The binder covers a surface of an archaeal thioredoxin-dependent peroxiredoxin, an enzyme that reduces peroxides. This surface combines short helical stretches and loops, with exposed nonpolar side chains beside polar and positively charged ones. All structures and binding changes described here are a computational model's predictions, not observations.

Target sequence: MTLPIGSPAPDFEARDQNNKVVRLSDFRGRHVILYFYPKDNTPGCTVEAVGFQHEMNAFKKHKVVVLGVSTDSVASHCGFAKKHKLSFQLLSDEDKKMSKAYDVLGLLGRVIGLAKRVTYVIDKEGLIEEVFTSVSPAEHAKDLALIFSRRK

Starting binder, an 89-residue minibinder: MLEEVISLRNELIDLLDIVQAGEMKVTEFVLTAIKNKEKELSKRAEHYEEFGDPDDDGEELEYKKIMVKKVMKEIKTLIAQIIYEYKHQ

Each variant makes one swap in the binder and is compared with the best design so far, initially the starting binder.

The binder's V71, in helix 3, has no stable contact with the target. What does V71->T do?

Result: Predicted affinity is essentially unchanged. Threonine makes no lasting contact either, so its added hydroxyl probably matters little to the target.

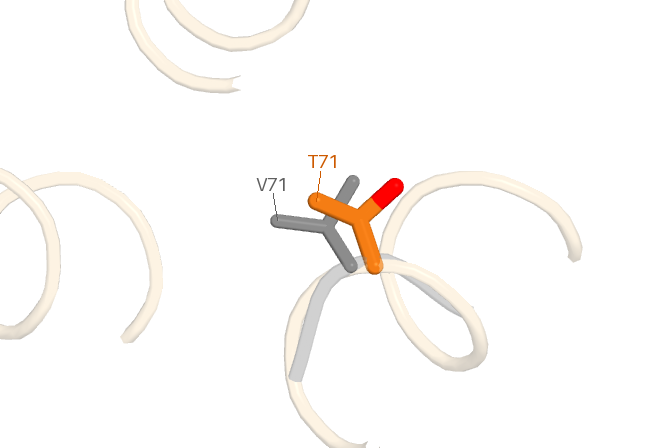
V71->T, with no target residue near enough to draw; close-ups show the old side chain in gray, the new one in orange and target residues in blue. In every panel, a dashed line is a polar contact in that particular model; the text counts only contacts that most of the models share.

In helix 1, I18 rests against the target's K39. How does I18->Q fare?

Result: The swap is expected to hurt. The model cannot place this variant reliably. A polar amide may be a poor substitute for isoleucine against the hydrocarbon stem of the lysine.

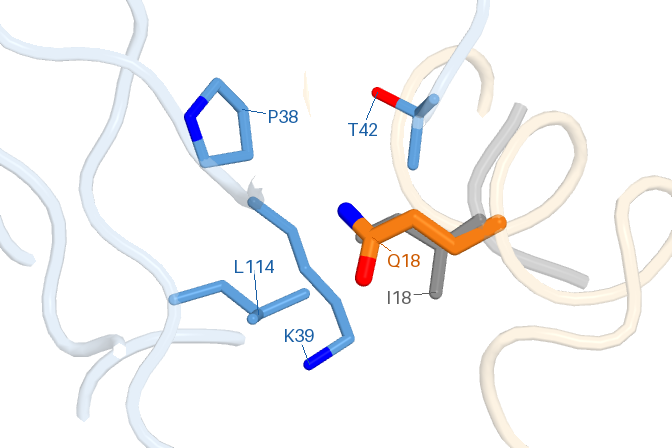
I18->Q with target P38, K39, T42 and L114.

K76, in helix 3, lies against the target's L107. What follows from K76->I?

Result: Predicted binding stays about level. The shorter isoleucine has no consistent target contact, suggesting that the lysine's contact contributes little.

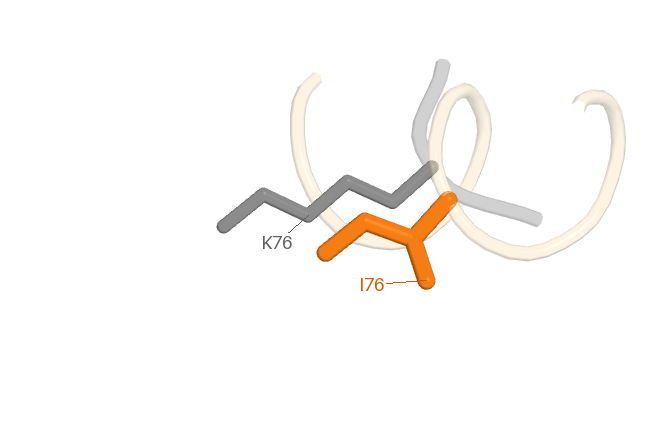
K76->I, with the old binder laid onto the new pose and no target residue near enough to draw.

D14, in helix 1, touches the target's P38 and forms a salt bridge with its R117. What is the effect of D14->R?

Result: This variant is a poorer predicted binder, and its position on the target is uncertain. Losing the salt bridge and placing a long, positive side chain near R117 are likely causes.

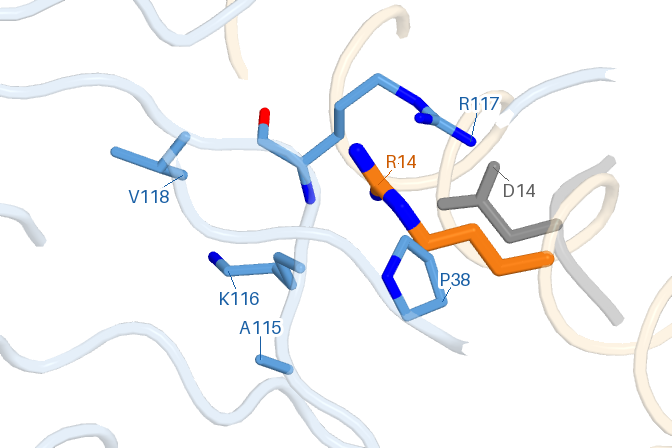
D14->R laid onto the earlier design's pose, with target P38, K116 and R117 among the residues drawn.

How does K76->W compare with the lysine that touches the target's L107?

Result: No real change in affinity is expected. Tryptophan reaches the target's V111 as well as L107, but with lysine, isoleucine and tryptophan all similar, this position seems to have little influence.

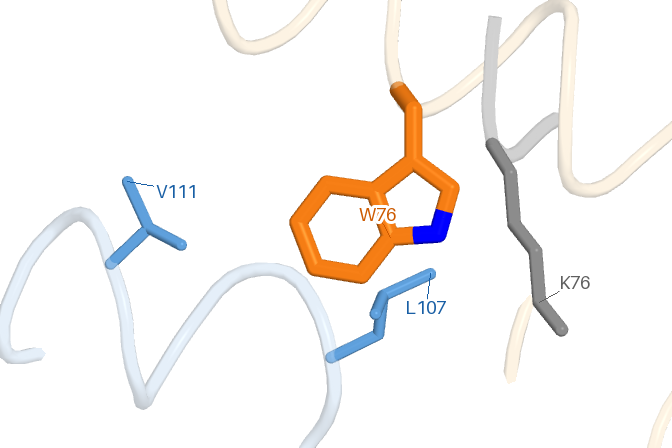
K76->W with target L107 and V111.

E11, in helix 1, contacts the target's G106, L108 and K116 and hydrogen-bonds to the backbone of L107 and L108. What happens with E11->W?

Result: Predicted affinity is about the same, although the binder shifts. Tryptophan lies against the target's L108, I112 and K116, and binder M24 and V30 reach I112. The backbone bonds at position 11 disappear, along with binder D17's hydrogen bonds and A21's contact with target T42. New nonpolar packing may offset these losses.

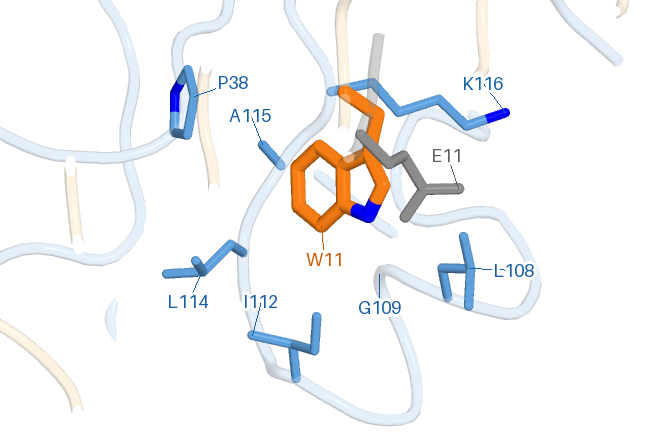
E11->W with target residues including L108, I112 and K116.

E23, in a binder loop, sits against the target's K39. What does reversing its charge with E23->K do?

Result: The swap is expected to enhance affinity, and this becomes the best design so far. Lysine keeps the K39 contact and adds one with the target's N41. The target's acidic D40 is nearby and may favor a positive charge, though no salt bridge is modelled.

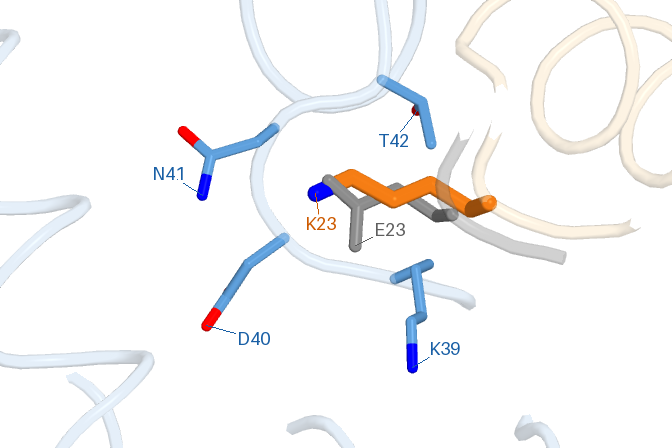
E23->K with target K39, D40, N41 and T42.

With K23 in place, D14 still touches the target's P38 and pairs with R117. How does D14->E fare?

Result: It is expected to hurt, and no dependable binding arrangement emerges. Glutamate keeps the charge but is one carbon longer. Taken with the arginine variant, this suggests that aspartate's short reach matters here.

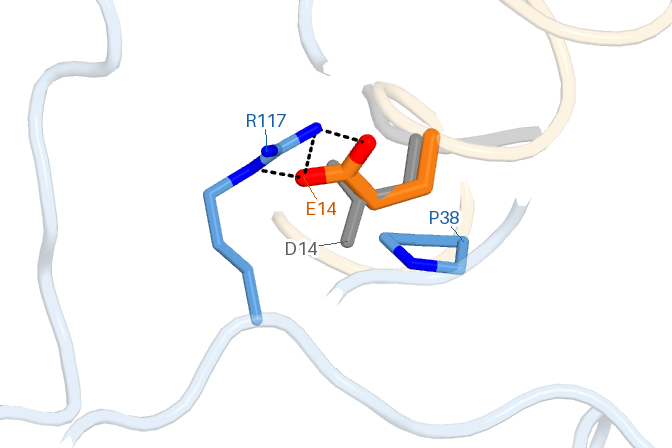
D14->E with target P38 and R117.

Y86, in helix 3, leans on the target's I112. What comes of Y86->L?

Result: The variant is a comparable predicted binder. Leucine loses steady contact with the target, while binder E11 gains a hydrogen bond to the backbone of target G109. The tyrosine's contact appears dispensable.

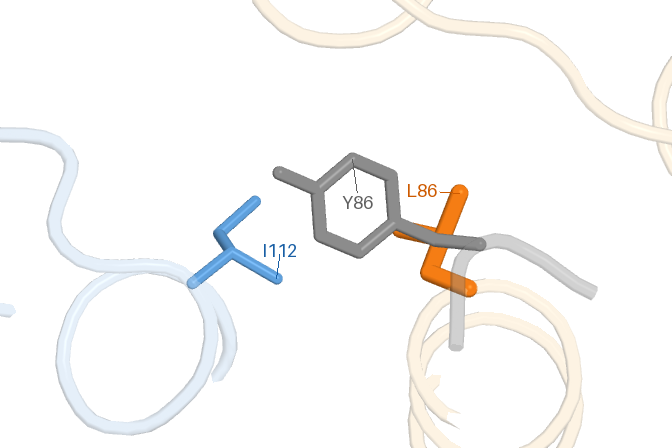
Y86->L with target I112.

D17, in helix 1, touches the target's T42 and P43 and hydrogen-bonds to T42 and the backbone of G44. What does D17->N do?

Result: The swap is expected to reduce affinity, leaving the binder's placement unresolved. Asparagine replaces an accepting oxygen with a hydrogen-bond donor, which may clash with backbone NH groups at the start of this target helix.

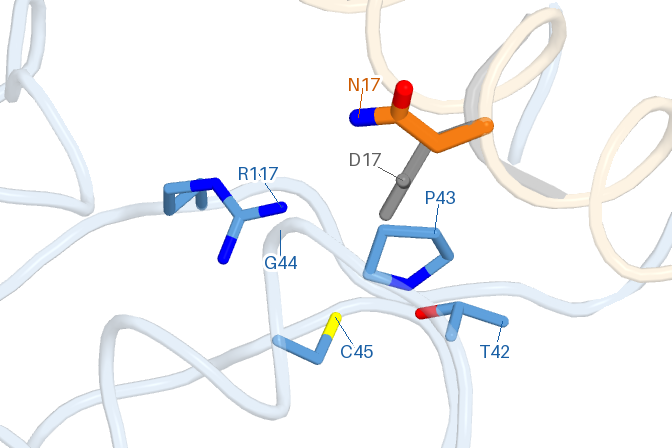
D17->N with target residues including T42, P43 and G44.

I79, in helix 3, touches the target's L107. What is the effect of I79->F?

Result: This is a far better predicted binder and becomes the best design so far. Phenylalanine spans the target's L107 and L108, plausibly covering these exposed leucines more fully. Elsewhere, binder I82 reaches L108, I18 reaches target L114, and E11 hydrogen-bonds to the backbone of target G109.

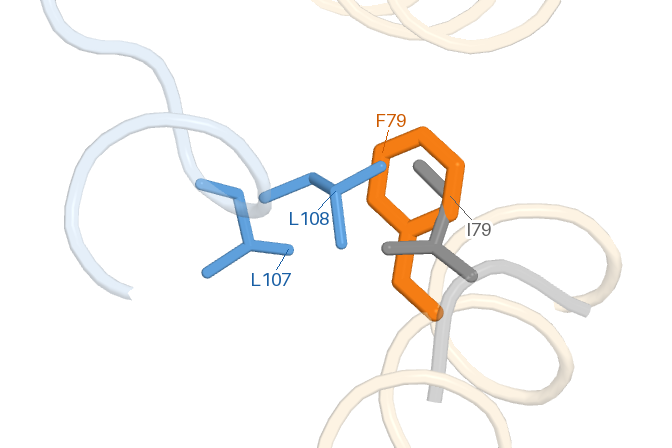
I79->F with target L107 and L108.

The design now carries K23 and F79. Its L8, in helix 1, also lies against the target's L107. How does L8->Y fare?

Result: The swap is expected to hurt. Tyrosine meets L108 instead, and binder F29, I34 and K37 pick up target V111, L108 and L107, respectively. Binder D17 loses its bond to target T42, A21 leaves T42, and I18 leaves L114. The bulkier ring may disturb how helix 1 sits.

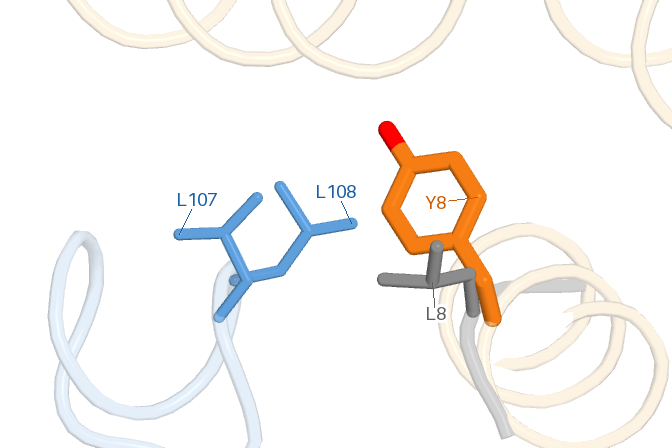
L8->Y with target L107 and L108.

D17 touches the target's P43 and hydrogen-bonds to T42 and the backbone of G44. What happens with D17->L?

Result: Little change in affinity is expected. Leucine only grazes P43. Binder E11, A21 and K23 gain contacts with target L107, P43 and T42, respectively, while the E11 bond to G109, the I18 contact with L114 and the A21 contact with T42 go. Aspartate's charge and hydrogen bonds thus seem replaceable, and the contacts do not settle why asparagine does worse than leucine.

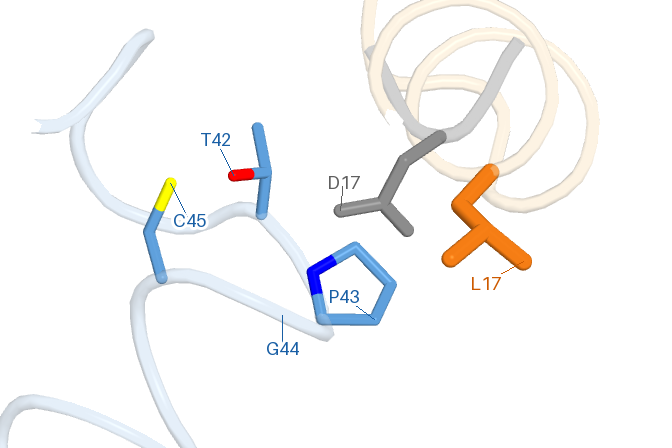
D17->L with target T42, P43, G44 and C45.

E85, in helix 3, makes no lasting contact with the target. What does E85->A do?

Result: It is expected to help, and the variant becomes the best design so far. Alanine has no stable target contact either. Binder E11, A21 and K23 gain target L107, P43 and T42, respectively, while E11's bond to G109, D17's bond to T42 and I18's contact with L114 are lost. Similar shifts accompany D17->L with no predicted gain, so they do not explain this one. Alanine's preference for helices or the removal of a negative charge may contribute.

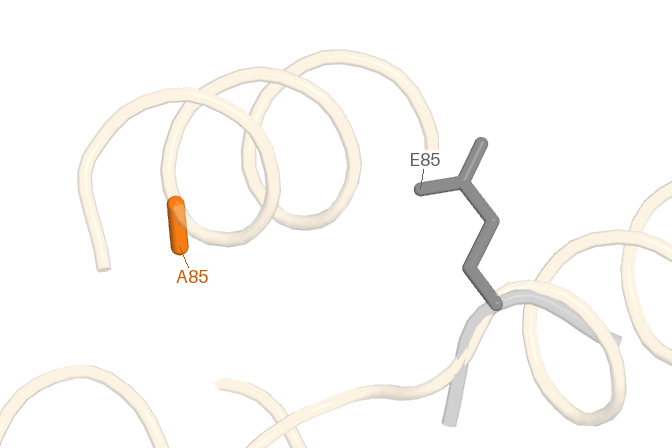
E85->A, with the old binder laid onto the new pose and no target residue near enough to draw.

In the design with K23, F79 and A85, E11 contacts the target's G106, L107, L108 and K116 and bonds to the backbone of both leucines. What follows from E11->Y?

Result: The swap is expected to reduce affinity sharply. Tyrosine lies against target L108, I112, L114 and K116 and bonds to the backbone of L114 instead. Binder L15 moves from L108 to I112, which V30 also reaches, while L8 leaves L107 and S7 loses its hydrogen bond to K116. Tryptophan also gives up glutamate's backbone bonds, in an earlier design and without a predicted penalty, so the cost may lie in this wider rearrangement.

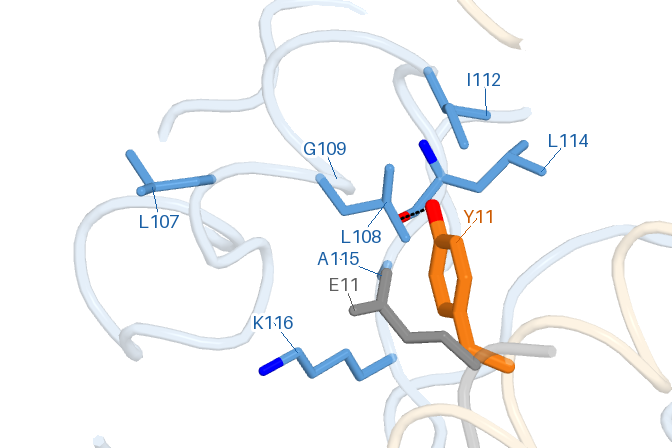
E11->Y with target residues including L107, L108, I112, L114 and K116.

A21, in helix 1, rests on the target's P43. How does A21->K fare?

Result: The variant is a poorer predicted binder. Lysine still touches P43, but binder I18 loses target K39. A long, charged side chain may keep this end of the helix from settling closely.

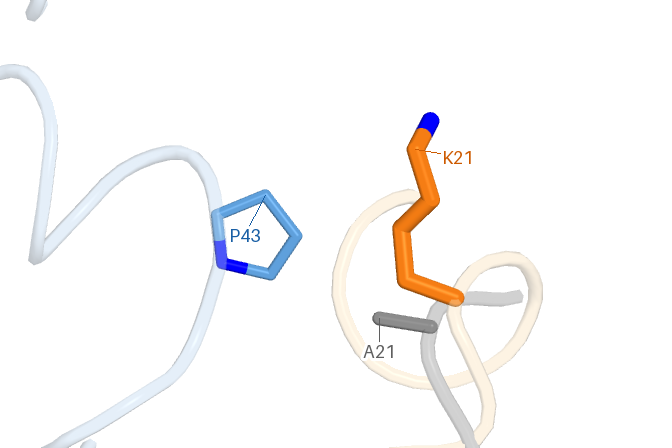
A21->K with target P43.

I6, in helix 1, just brushes the target's S134. What is the effect of I6->T?

Result: Predicted binding holds steady. Threonine's contact with S134 is equally faint, probably too marginal for polarity to matter.

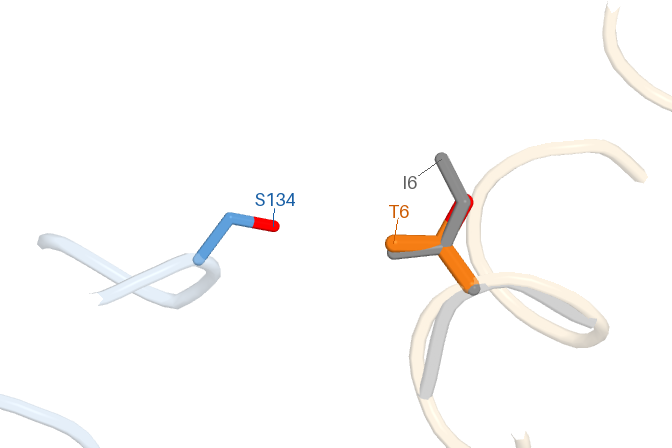
I6->T with target S134.

F29, in helix 2, sits against the target's V111. What does F29->L do?

Result: It is expected neither to help nor to hurt. Leucine keeps the V111 contact, and binder V30 reaches target I112. A smaller nonpolar side chain seems sufficient.

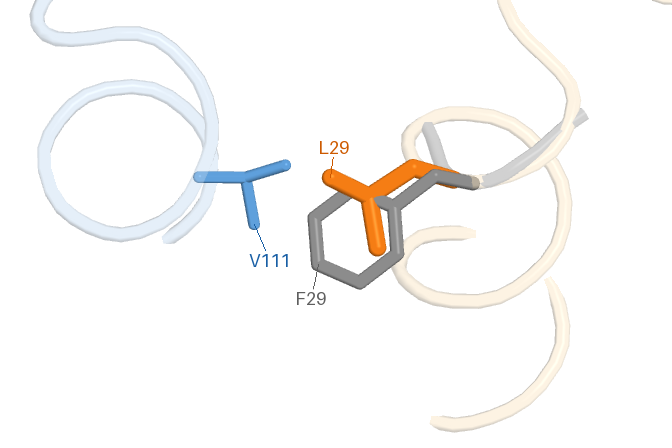
F29->L with target V111.

The best design overall carries E23->K, I79->F and E85->A. It is a far better predicted binder than the start, with a confidently modelled interface.

Final sequence: MLEEVISLRNELIDLLDIVQAGKMKVTEFVLTAIKNKEKELSKRAEHYEEFGDPDDDGEELEYKKIMVKKVMKEIKTLFAQIIYAYKHQ

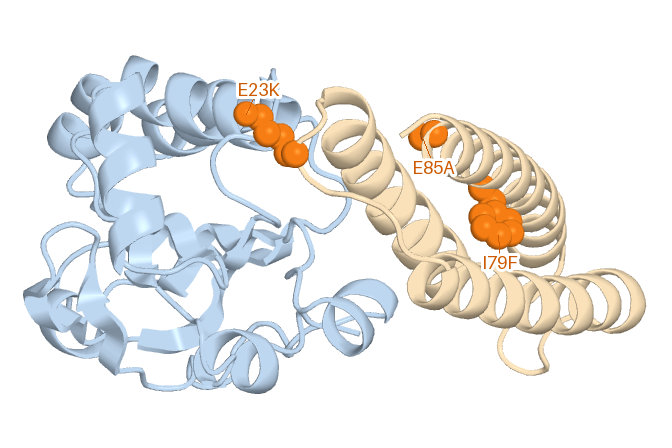
The final complex, with the target in pale blue, the binder in pale orange and the side chains that differ from the start as orange spheres.

The predictions favor a binder whose first helix carries most of the interface. They favor the short, acidic D14 opposite the target's R117, and E11 bonded to the backbone of target L107 and L108. Binder S7 adds a hydrogen bond to target K116, and N10 bonds to T133 and S134. Along the target's K39 to G44 stretch, the preferred binder residues are a nonpolar I18, a small A21, a lysine at 23, and aspartate or leucine at 17.

The target's nonpolar patch calls for nonpolar partners: binder L8 and L15 on L107 and L108, M24 on I112 and L114, and phenylalanine or leucine at 29 on V111. Phenylalanine at binder position 79 brings the largest predicted gain, although it is not among the firm contacts in the final model. Alanine is favored at 85 for reasons that remain unclear, while binder positions 6, 71, 76 and 86 tolerate the swaps tried.

The predictions argue against a longer side chain at binder position 14, whether acidic or basic, and against asparagine at 17, glutamine at 18, lysine at 21 and tyrosine at 8 or, above all, at 11.